# Fitting a nanobody to a Bacillales transcriptional regulator

The binder covers a mostly helical surface on its target, a transcriptional regulator from Bacillales. Helices and a short loop near the start of the target sequence form one part of this patch, and a helical stretch near the end forms the other. The binder is a nanobody (VHH) of 124 residues, with three variable loops, CDR1 to CDR3, on a supporting framework.

Target sequence: MQFAKNTDYALHALVHLANSEHEYKIGIKELSNMLDVSESYLSKIMTKLRKDGIVRAVPGVKGGYELSRSASHITFLEVILSTEGRQQMYNCSKSDSRQHTSLTDESNGQLIDKEKNQGVCRIKEVMDNAESALHQFLKNHSIQSILDKANKDCNHHLQKERE

Starting design: EVQLLESGGGEVQPGGSLRLSCAASGFTSRVLAMSWYRQAPGKQREWVSTIYRNGSIDYAESVKGRFTISRDNAKNTLYLQMSSLRAEDTAVYYCARWGLLVDGLYLSGLARVWGQGTLVTVKP

Structure prediction before any mutation:
């Protein structure tokens, strides 16, 4: 299981926007240079993020991209759903076959109703629970958490420099 | 183009006070910390005080209780209020601004930008 490259670039782009000084917007050219990708490729990613309300584009000479809300309110889960889509990670290959059946036991004349397939597959249950755990973890981490780590690293560096 | 410009230095009598300012301009990435350093004639540059992004503050032992660091985020200006000045406080005072080294991801480390300095002379 692997995230797409555009998920990687989206997360890094958002960290750069979150690291911008107050009121500075990063244009597509500057951001694409930071990430070492073409402007056209990055523009497609930024369009997805904009449509999902994660970033906004400000036109003009001093325009560019900015976060639409605080970095503390932009979760890794939200970004990943925007770039990967909202499809489940696991689809049971048998889900379309419909395991609902009515069985007739001709030997005694009774209808034996096989365990109905109400979309429940025991393997799918395990895989869905794994996906839920992953989503919960990603929901608890924000773009701001990356900046908080940088602040802590800076504080430790400066304390060591004093020694 | 980034710039730090210190001001407020001058001559003062022992026991006197001065307020240094450091105006920051041209920075596009967020600040992690700002610091004051000083360099007396013939000596190495020494750390004086730091204010971190979260508002925490540290002072060198030699200036605790006499110097106060502060900042005005709206003006992008760092201050150092100096009081009870002594002859040994005579130095060129430098502002420094810490940010992430912008080379791709901010995992690239830390960068420090220096100002030009402002001279403080405490008369003997």
């Amino acid at each position: 299981m692997q995230f797409a490259k555009n998920t990687d670039y989206a997360l890094h782009a958002l960290v750069h926007l979150a690291n911008s000084e107050h009121e500075y917007k990063i244009g597509i050219k500057e951001l694409s240079n930071m990430l070492d990708v073409s402007e056209s490729y990055l523009s497609k990613i930024m369009t997805k993020l904009r449509k999902d309300g994660i970033v906004r584009a400000v036109p003009g000479v001093k325009g560019g991209y900015e976060l639409s809300r605080s970095a503390s309110h932009i979760t890794f889960l939200e970004v990943i759903l925007s770039t990967e889509g909202r499809q489940q990670m696991y689809n049971c290959s048998k889900s379309d076959s419909r395991q609902h059946t009515s069985l007739t036991d001709e030997s005694n004349g009774q209808l034996i109703d096989k365990e109905k397939n109400q979309g429940v597959c025991r393997i799918k249950e395990v895989m869905d629970n794994a996906e839920s755990a992953l989503h919960q973890f990603l929901k608890n981490h924000s773009i701001q958490s990356i900046l908080d780590k940088a602040n802590k690293d800076c504080n430790h560096h400066l304390q060591k420099e004093r020694e | 183009e980034v710039q730090l410009l210190e001001s407020g230095g001058g001559e003062v009598q022992p026991g006197g006070s001065l307020r240094l300012s450091c105006a920051a301009s041209g920075f596009t990435s967020r600040v992690l910390a700002m610091s004051w350093y000083r360099q007396a004639p013939g000596k190495q540059r020494e750390w004086v005080s730091t204010i971190y992004r979260n508002g925490s503050i540290d002072y060198a032992e030699s200036v605790k209780g006499r110097f106060t660091i502060s900042r005005d985020n709206a003006k992008n200006t760092l201050y150092l209020q100096m009081s009870s000045l002594r002859a040994e406080d005579t130095a060129v005072y430098y502002c420094a601004r810490w940010g992430l080294l912008v080379d791709g991801l901010y995992l690239s480390g830390l960068a420090r930008v220096w100002g030009q300095g402002t001279l403080v002379t405490v008369k003997p």

All structures and binding changes here are computed predictions, not measurements. Numbering runs sequentially along each chain and follows no antibody scheme. Each design makes one swap in the binder, starting from the best design so far, and is judged against it.

## Design 1: L32I

Q: Does L32I, in CDR1, weaken or strengthen the binder's predicted grip on the target?

A: It weakens it greatly, so the swap is dropped. Binder L32 rests against target C154, whereas with isoleucine no reliable bound arrangement emerges. The two side chains are equal in size, so shape may be the issue: isoleucine branches closer to the backbone.

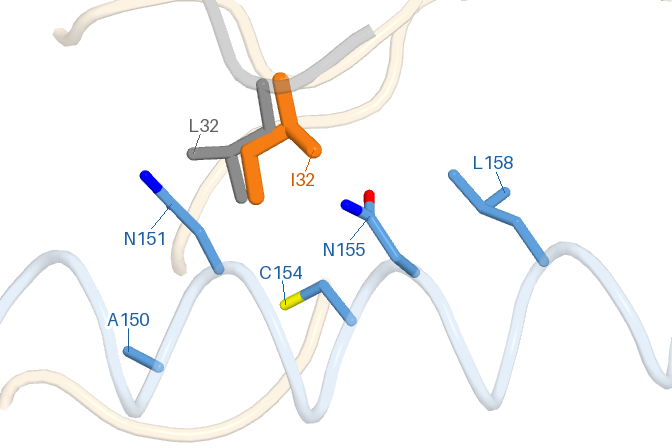
L32I near target A150, N151, C154, N155 and L158, with the old side chain gray, the new one orange and target residues blue. Dashes in these pictures mark polar contacts in a single prediction; some don't hold up in repeat predictions, and the text doesn't count them.

## Design 2: Y106R

Q: Up, down or flat: how does Y106R, in CDR3, affect modelled binding?

A: Up, and the swap is kept. Neither side chain touches the target consistently. Elsewhere, binder R30 gains contact with target E21, while binder R97 loses its salt bridge to E21, and binder W98 and L100 part from target E161 and A150, respectively. These changes do not readily explain the gain.

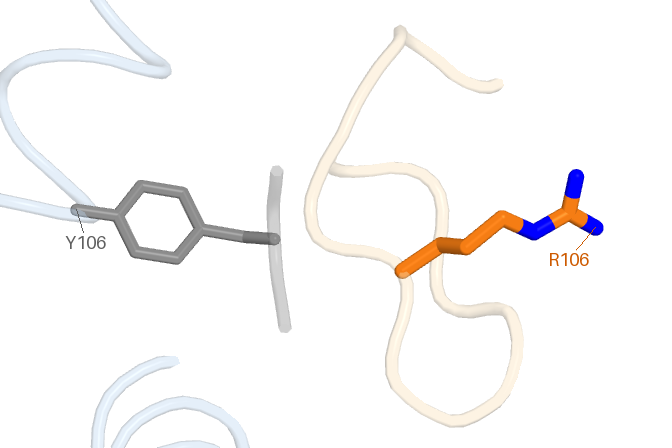
Y106R with the old binder laid onto the new pose and no target residue close enough to draw.

## Design 3: S29D

Q: What is the predicted binding outcome of S29D, in CDR1?

A: An improvement, so the best design so far now carries Y106R and S29D. Serine grazes target N19, S20 and E21, and aspartate only brushes N19 and E21. The added negative charge forms no new interaction with the target, leaving the benefit unexplained.

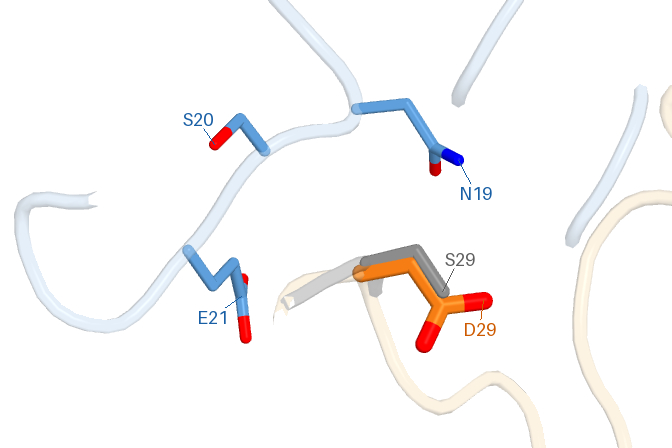
S29D beside target N19, S20 and E21.

## Design 4: L32S

Q: Does L32S, in CDR1, reduce the binder's expected affinity?

A: Yes, sharply, and leucine stays. Serine trades nonpolar contact with target A150 and C154 for a hydrogen bond to N151, and the binder shifts position. Binder D58 gains a hydrogen bond to target Q159, but binder Y37 loses one to target E161, and binder R30 leaves target E21 and L147. A small polar group seems a poor substitute for leucine's fit.

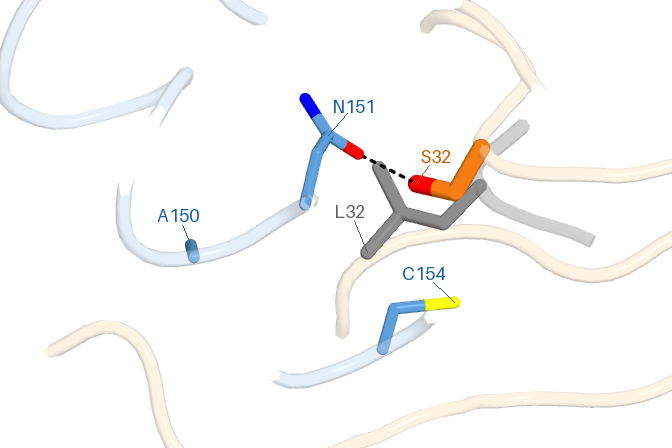
L32S beside target A150, N151 and C154.

## Design 5: L105G

Q: Does L105G, in CDR3, compromise computed binding relative to the best design so far?

A: Yes, severely, and it is discarded. Leucine nestles against target Y9, H12 and L35, with a hydrogen bond from its backbone to H12. Glycine instead bonds to the backbone of target M34. Binder R106 gains bonds to target D8 and H12, while binder R53 loses a salt bridge to target E21. The new polar links apparently cannot replace the missing hydrophobic side chain.

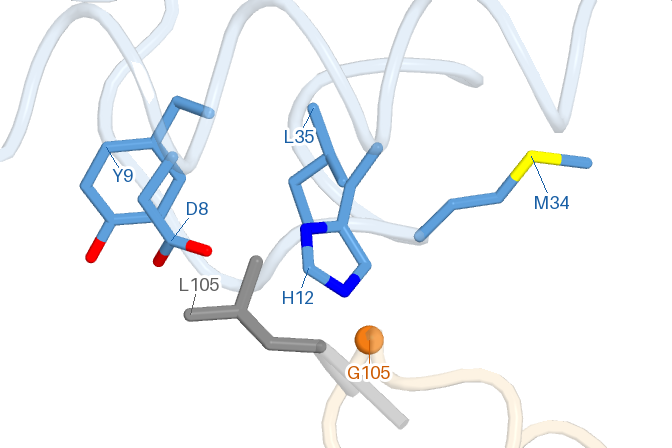
L105G with target D8, Y9, H12, M34 and L35.

## Design 6: D58W

Q: Consider D58W, in CDR2. Does it raise, lower or preserve predicted binding?

A: It lowers it greatly, so aspartate remains. Binder D58 lies against target R162 and forms a salt bridge with it. Tryptophan keeps the contact but has no negative charge to pair with arginine, a likely cause of the loss. Binder R30 also slips off target E21 and L147.

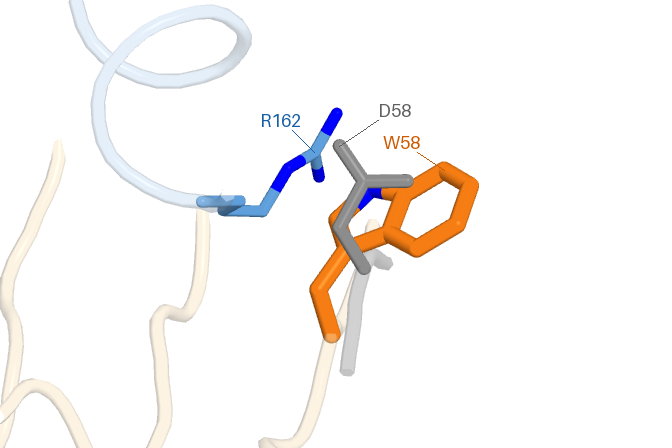
D58W next to target R162.

## Design 7: R112Y

Q: Does R112Y, in CDR3, weaken or strengthen the modelled grip?

A: It weakens it substantially and is not kept. Binder R112 forms a salt bridge with target E161, while the tyrosine variant cannot be placed on the target with confidence. This suggests that the acidic side chain needs a positive partner.

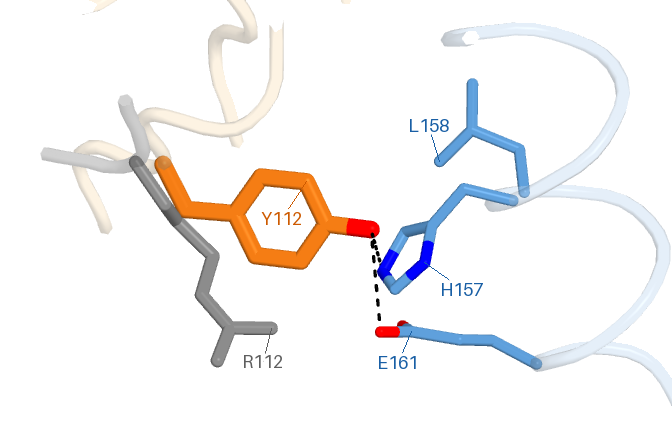
R112Y near target H157, L158 and E161.

## Design 8: T28L

Q: Up, down or flat: where does T28L, in CDR1, send predicted binding?

A: Far down, so threonine stays. Both residues make a backbone hydrogen bond with target E21, but threonine leans on target Y24 and leucine on E21 itself. Binder F27 takes over the Y24 contact. A larger, greasy side chain may sit poorly beside the charged glutamate of this loop.

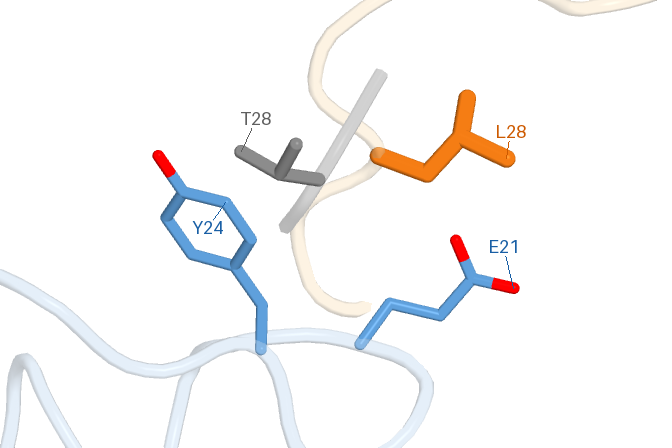
T28L beside target E21 and Y24.

## Design 9: L32G

Q: What is the computed binding outcome of L32G, in CDR1?

A: A large reduction, and the swap is set aside. Glycine removes the side chain that covers target A150 and C154, and no dependable complex is found. Together with isoleucine and serine, this points to a site that needs both leucine's nonpolar bulk and its shape.

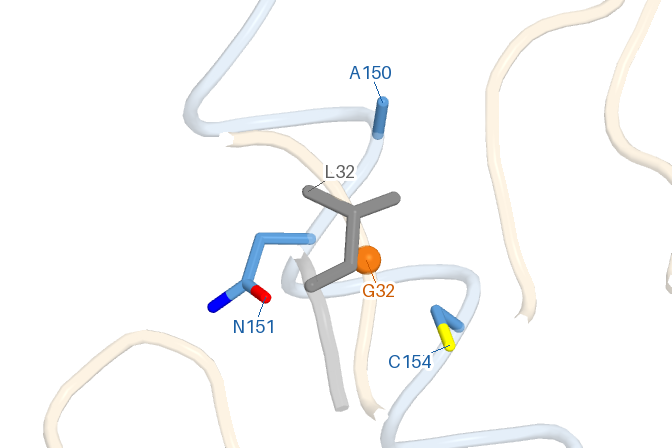
L32G with target A150, N151 and C154.

## Design 10: L110R

Q: Does L110R, in CDR3, reduce predicted affinity for the target?

A: Yes, by a wide margin, so leucine is retained. Binder L110 sits against target C154 and H157, and with arginine the binder's placement becomes uncertain. A long, charged side chain is probably costly to bury beside C154, which binder L32 also covers.

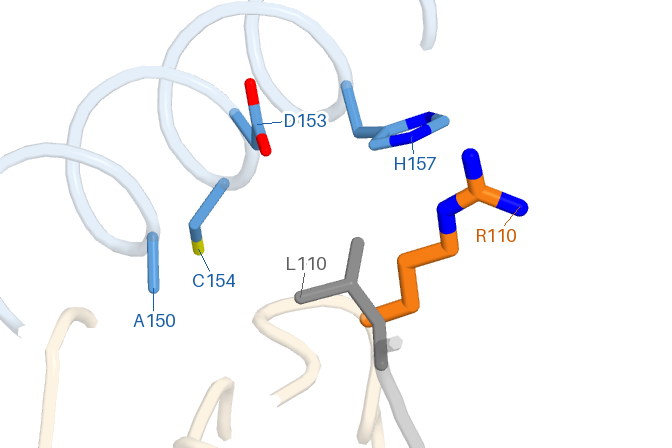
L110R near target A150, D153, C154 and H157.

## Design 11: Y52E

Q: Does Y52E, in CDR2, compromise modelled binding relative to the best design so far?

A: Yes, heavily, and it is dropped. Tyrosine lies across target N155 and L158 and hydrogen-bonds to R162. Glutamate could in principle pair with that arginine, yet it yields no convincing bound structure. Losing the ring and bringing a charge near the nonpolar L158 may both contribute.

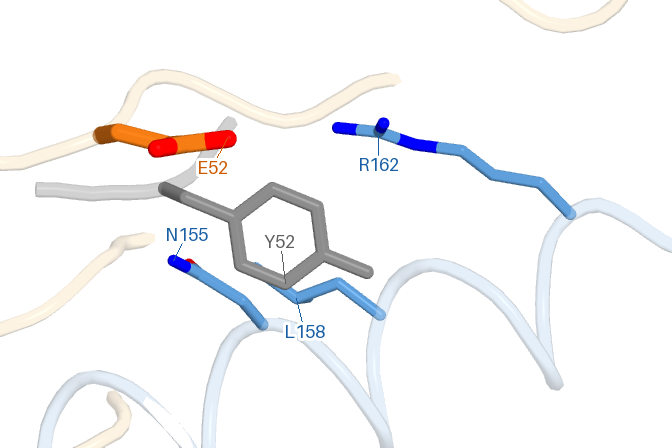
Y52E beside target N155, L158 and R162.

## Design 12: G104T

Q: Consider G104T, in CDR3. Is it expected to raise, lower or preserve binding?

A: It lowers predicted binding steeply, so glycine stays. Glycine only skims target H16, M34 and L35. Threonine presses on L35, but the neighboring binder residue L105 loses its hold on target H12 and L35, including its hydrogen bond. Glycine may provide the room or flexibility that lets L105 settle.

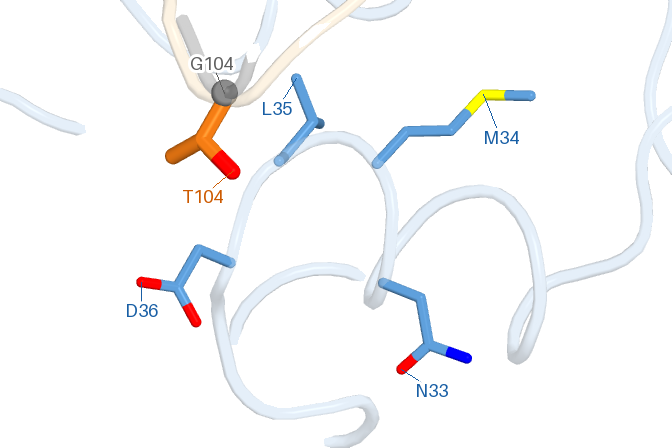
G104T near target N33, M34, L35 and D36.

## Design 13: R30Y

Q: Would R30Y, in CDR1, weaken or strengthen the computed grip?

A: It weakens it greatly and is discarded. Tyrosine preserves arginine's backbone hydrogen bond to target N19 and its contact with N19 and L147, and adds hydrogen bonds to Q144 and N151. However, it loses target E21, and binder L107 separates from target H16. Positive charge near E21 may be worth more than the added bonds.

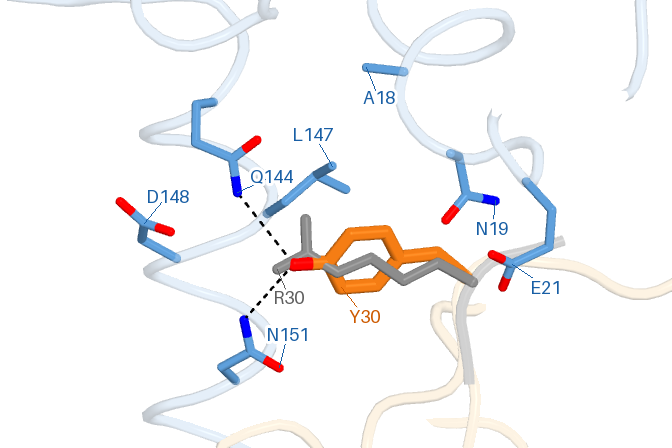
R30Y among target N19, E21, Q144, L147 and N151.

## Design 14: R53L

Q: Up, down or flat: how does predicted binding respond to R53L, in CDR2?

A: Down, so arginine remains. Its salt bridge with target E21 gives way to a leucine contact with target N151, and binder R30 loses touch with target E21 and L147. The new contact seems not to repay the lost charge pairing.

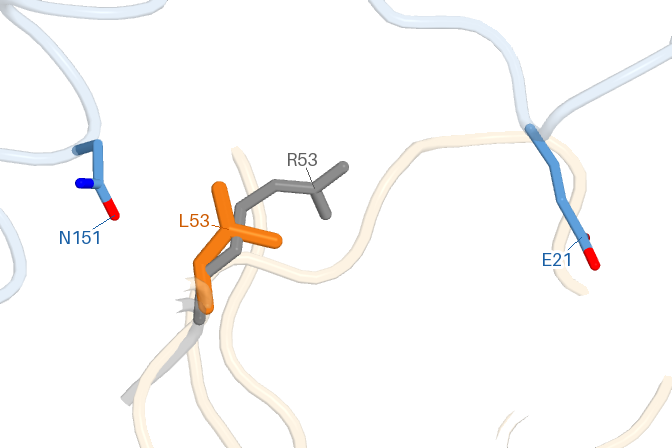
R53L with target E21 and N151.

## Design 15: Y52S

Q: What is the modelled binding outcome of Y52S, in CDR2?

A: A reduction, and tyrosine is retained. Serine hydrogen-bonds to target N155 but gives up the ring's contact with N155 and L158 and the bond to R162. The loss is smaller than with glutamate, perhaps because serine removes the ring without adding a charge.

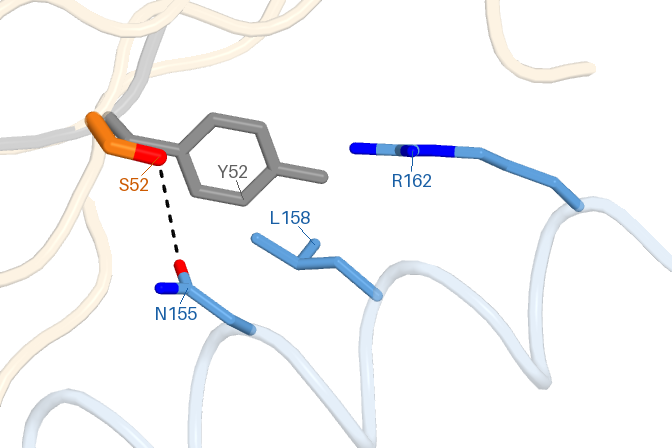
Y52S beside target N155, L158 and R162.

## Design 16: T50V

Q: Does T50V, in CDR2, reduce the binder's computed affinity?

A: Yes, sharply, so threonine stays. Threonine lightly touches target L158, and valine, with a methyl in place of the hydroxyl, just brushes L158 and R162. Binder L107 also loses contact with target H16, but these modest changes do not explain so large a drop.

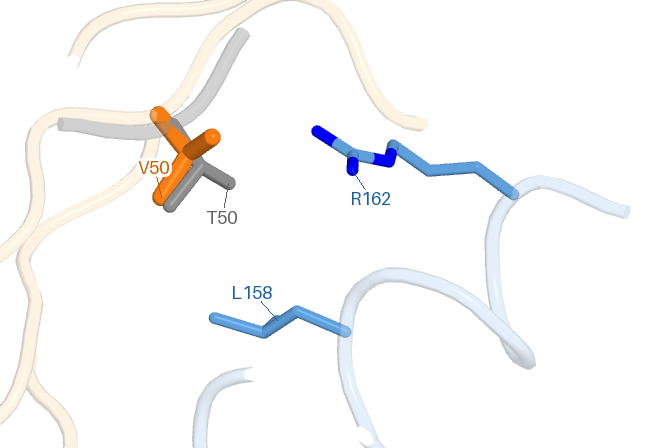
T50V near target L158 and R162.

## Design 17: D58H

Q: Does D58H, in CDR2, compromise predicted binding relative to the best design so far?

A: Yes, severely, and it is not kept. Histidine still touches target R162 but lacks aspartate's salt bridge. CDR3 gains contacts with target I146, A150 and E161, while binder R30 and L107 lose others. As with tryptophan, a ring appears unable to stand in for the negative charge.

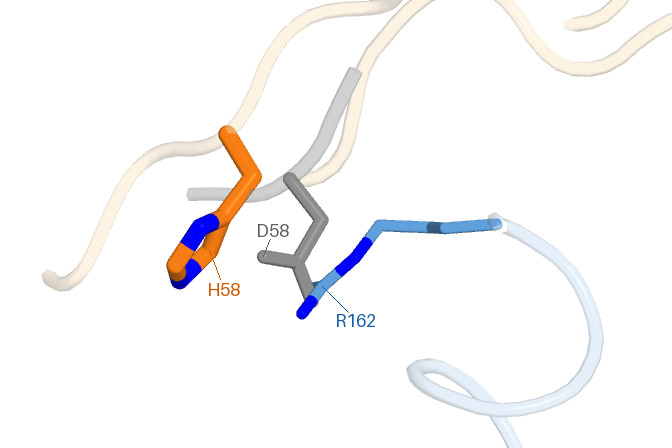
D58H next to target R162.

## What this target wants from a binder

The best design overall is design 3, which combines Y106R and S29D. It is predicted to bind far better than the starting design, with moderate confidence in the modelled interface.

Final design: EVQLLESGGGEVQPGGSLRLSCAASGFTDRVLAMSWYRQAPGKQREWVSTIYRNGSIDYAESVKGRFTISRDNAKNTLYLQMSSLRAEDTAVYYCARWGLLVDGLRLSGLARVWGQGTLVTVKP

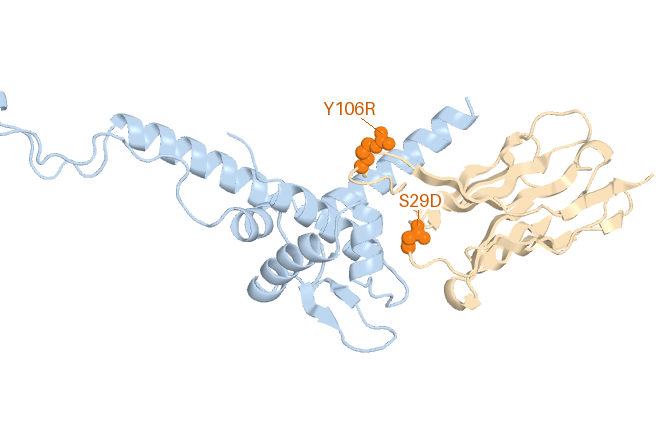
The whole final complex, with the target pale blue, the binder pale orange and the side chains changed by S29D and Y106R as orange spheres.

The predictions favor well-fitted nonpolar side chains against the target's helices: binder L32 and L110 around target C154, binder L105 against target Y9, H12 and L35, and the ring of binder Y52 over target N155 and L158. Binder W47, W98 and L107 also line the interface, though no swap tests them.

They also favor complementary charges, with binder D58 facing target R162, binder R112 facing target E161, and binder R53 and R30 near target E21. Threonine is preferred at binder positions 28 and 50, and glycine at 104.

The changes to avoid, by these predictions, are removing those charges, shrinking, reshaping or charging the hydrophobic anchors, and crowding position 104. Even swaps as mild as L32I and T50V can be costly. Both gains come from charged residues at binder positions with little or no target contact, D29 and R106, for reasons the contacts leave open.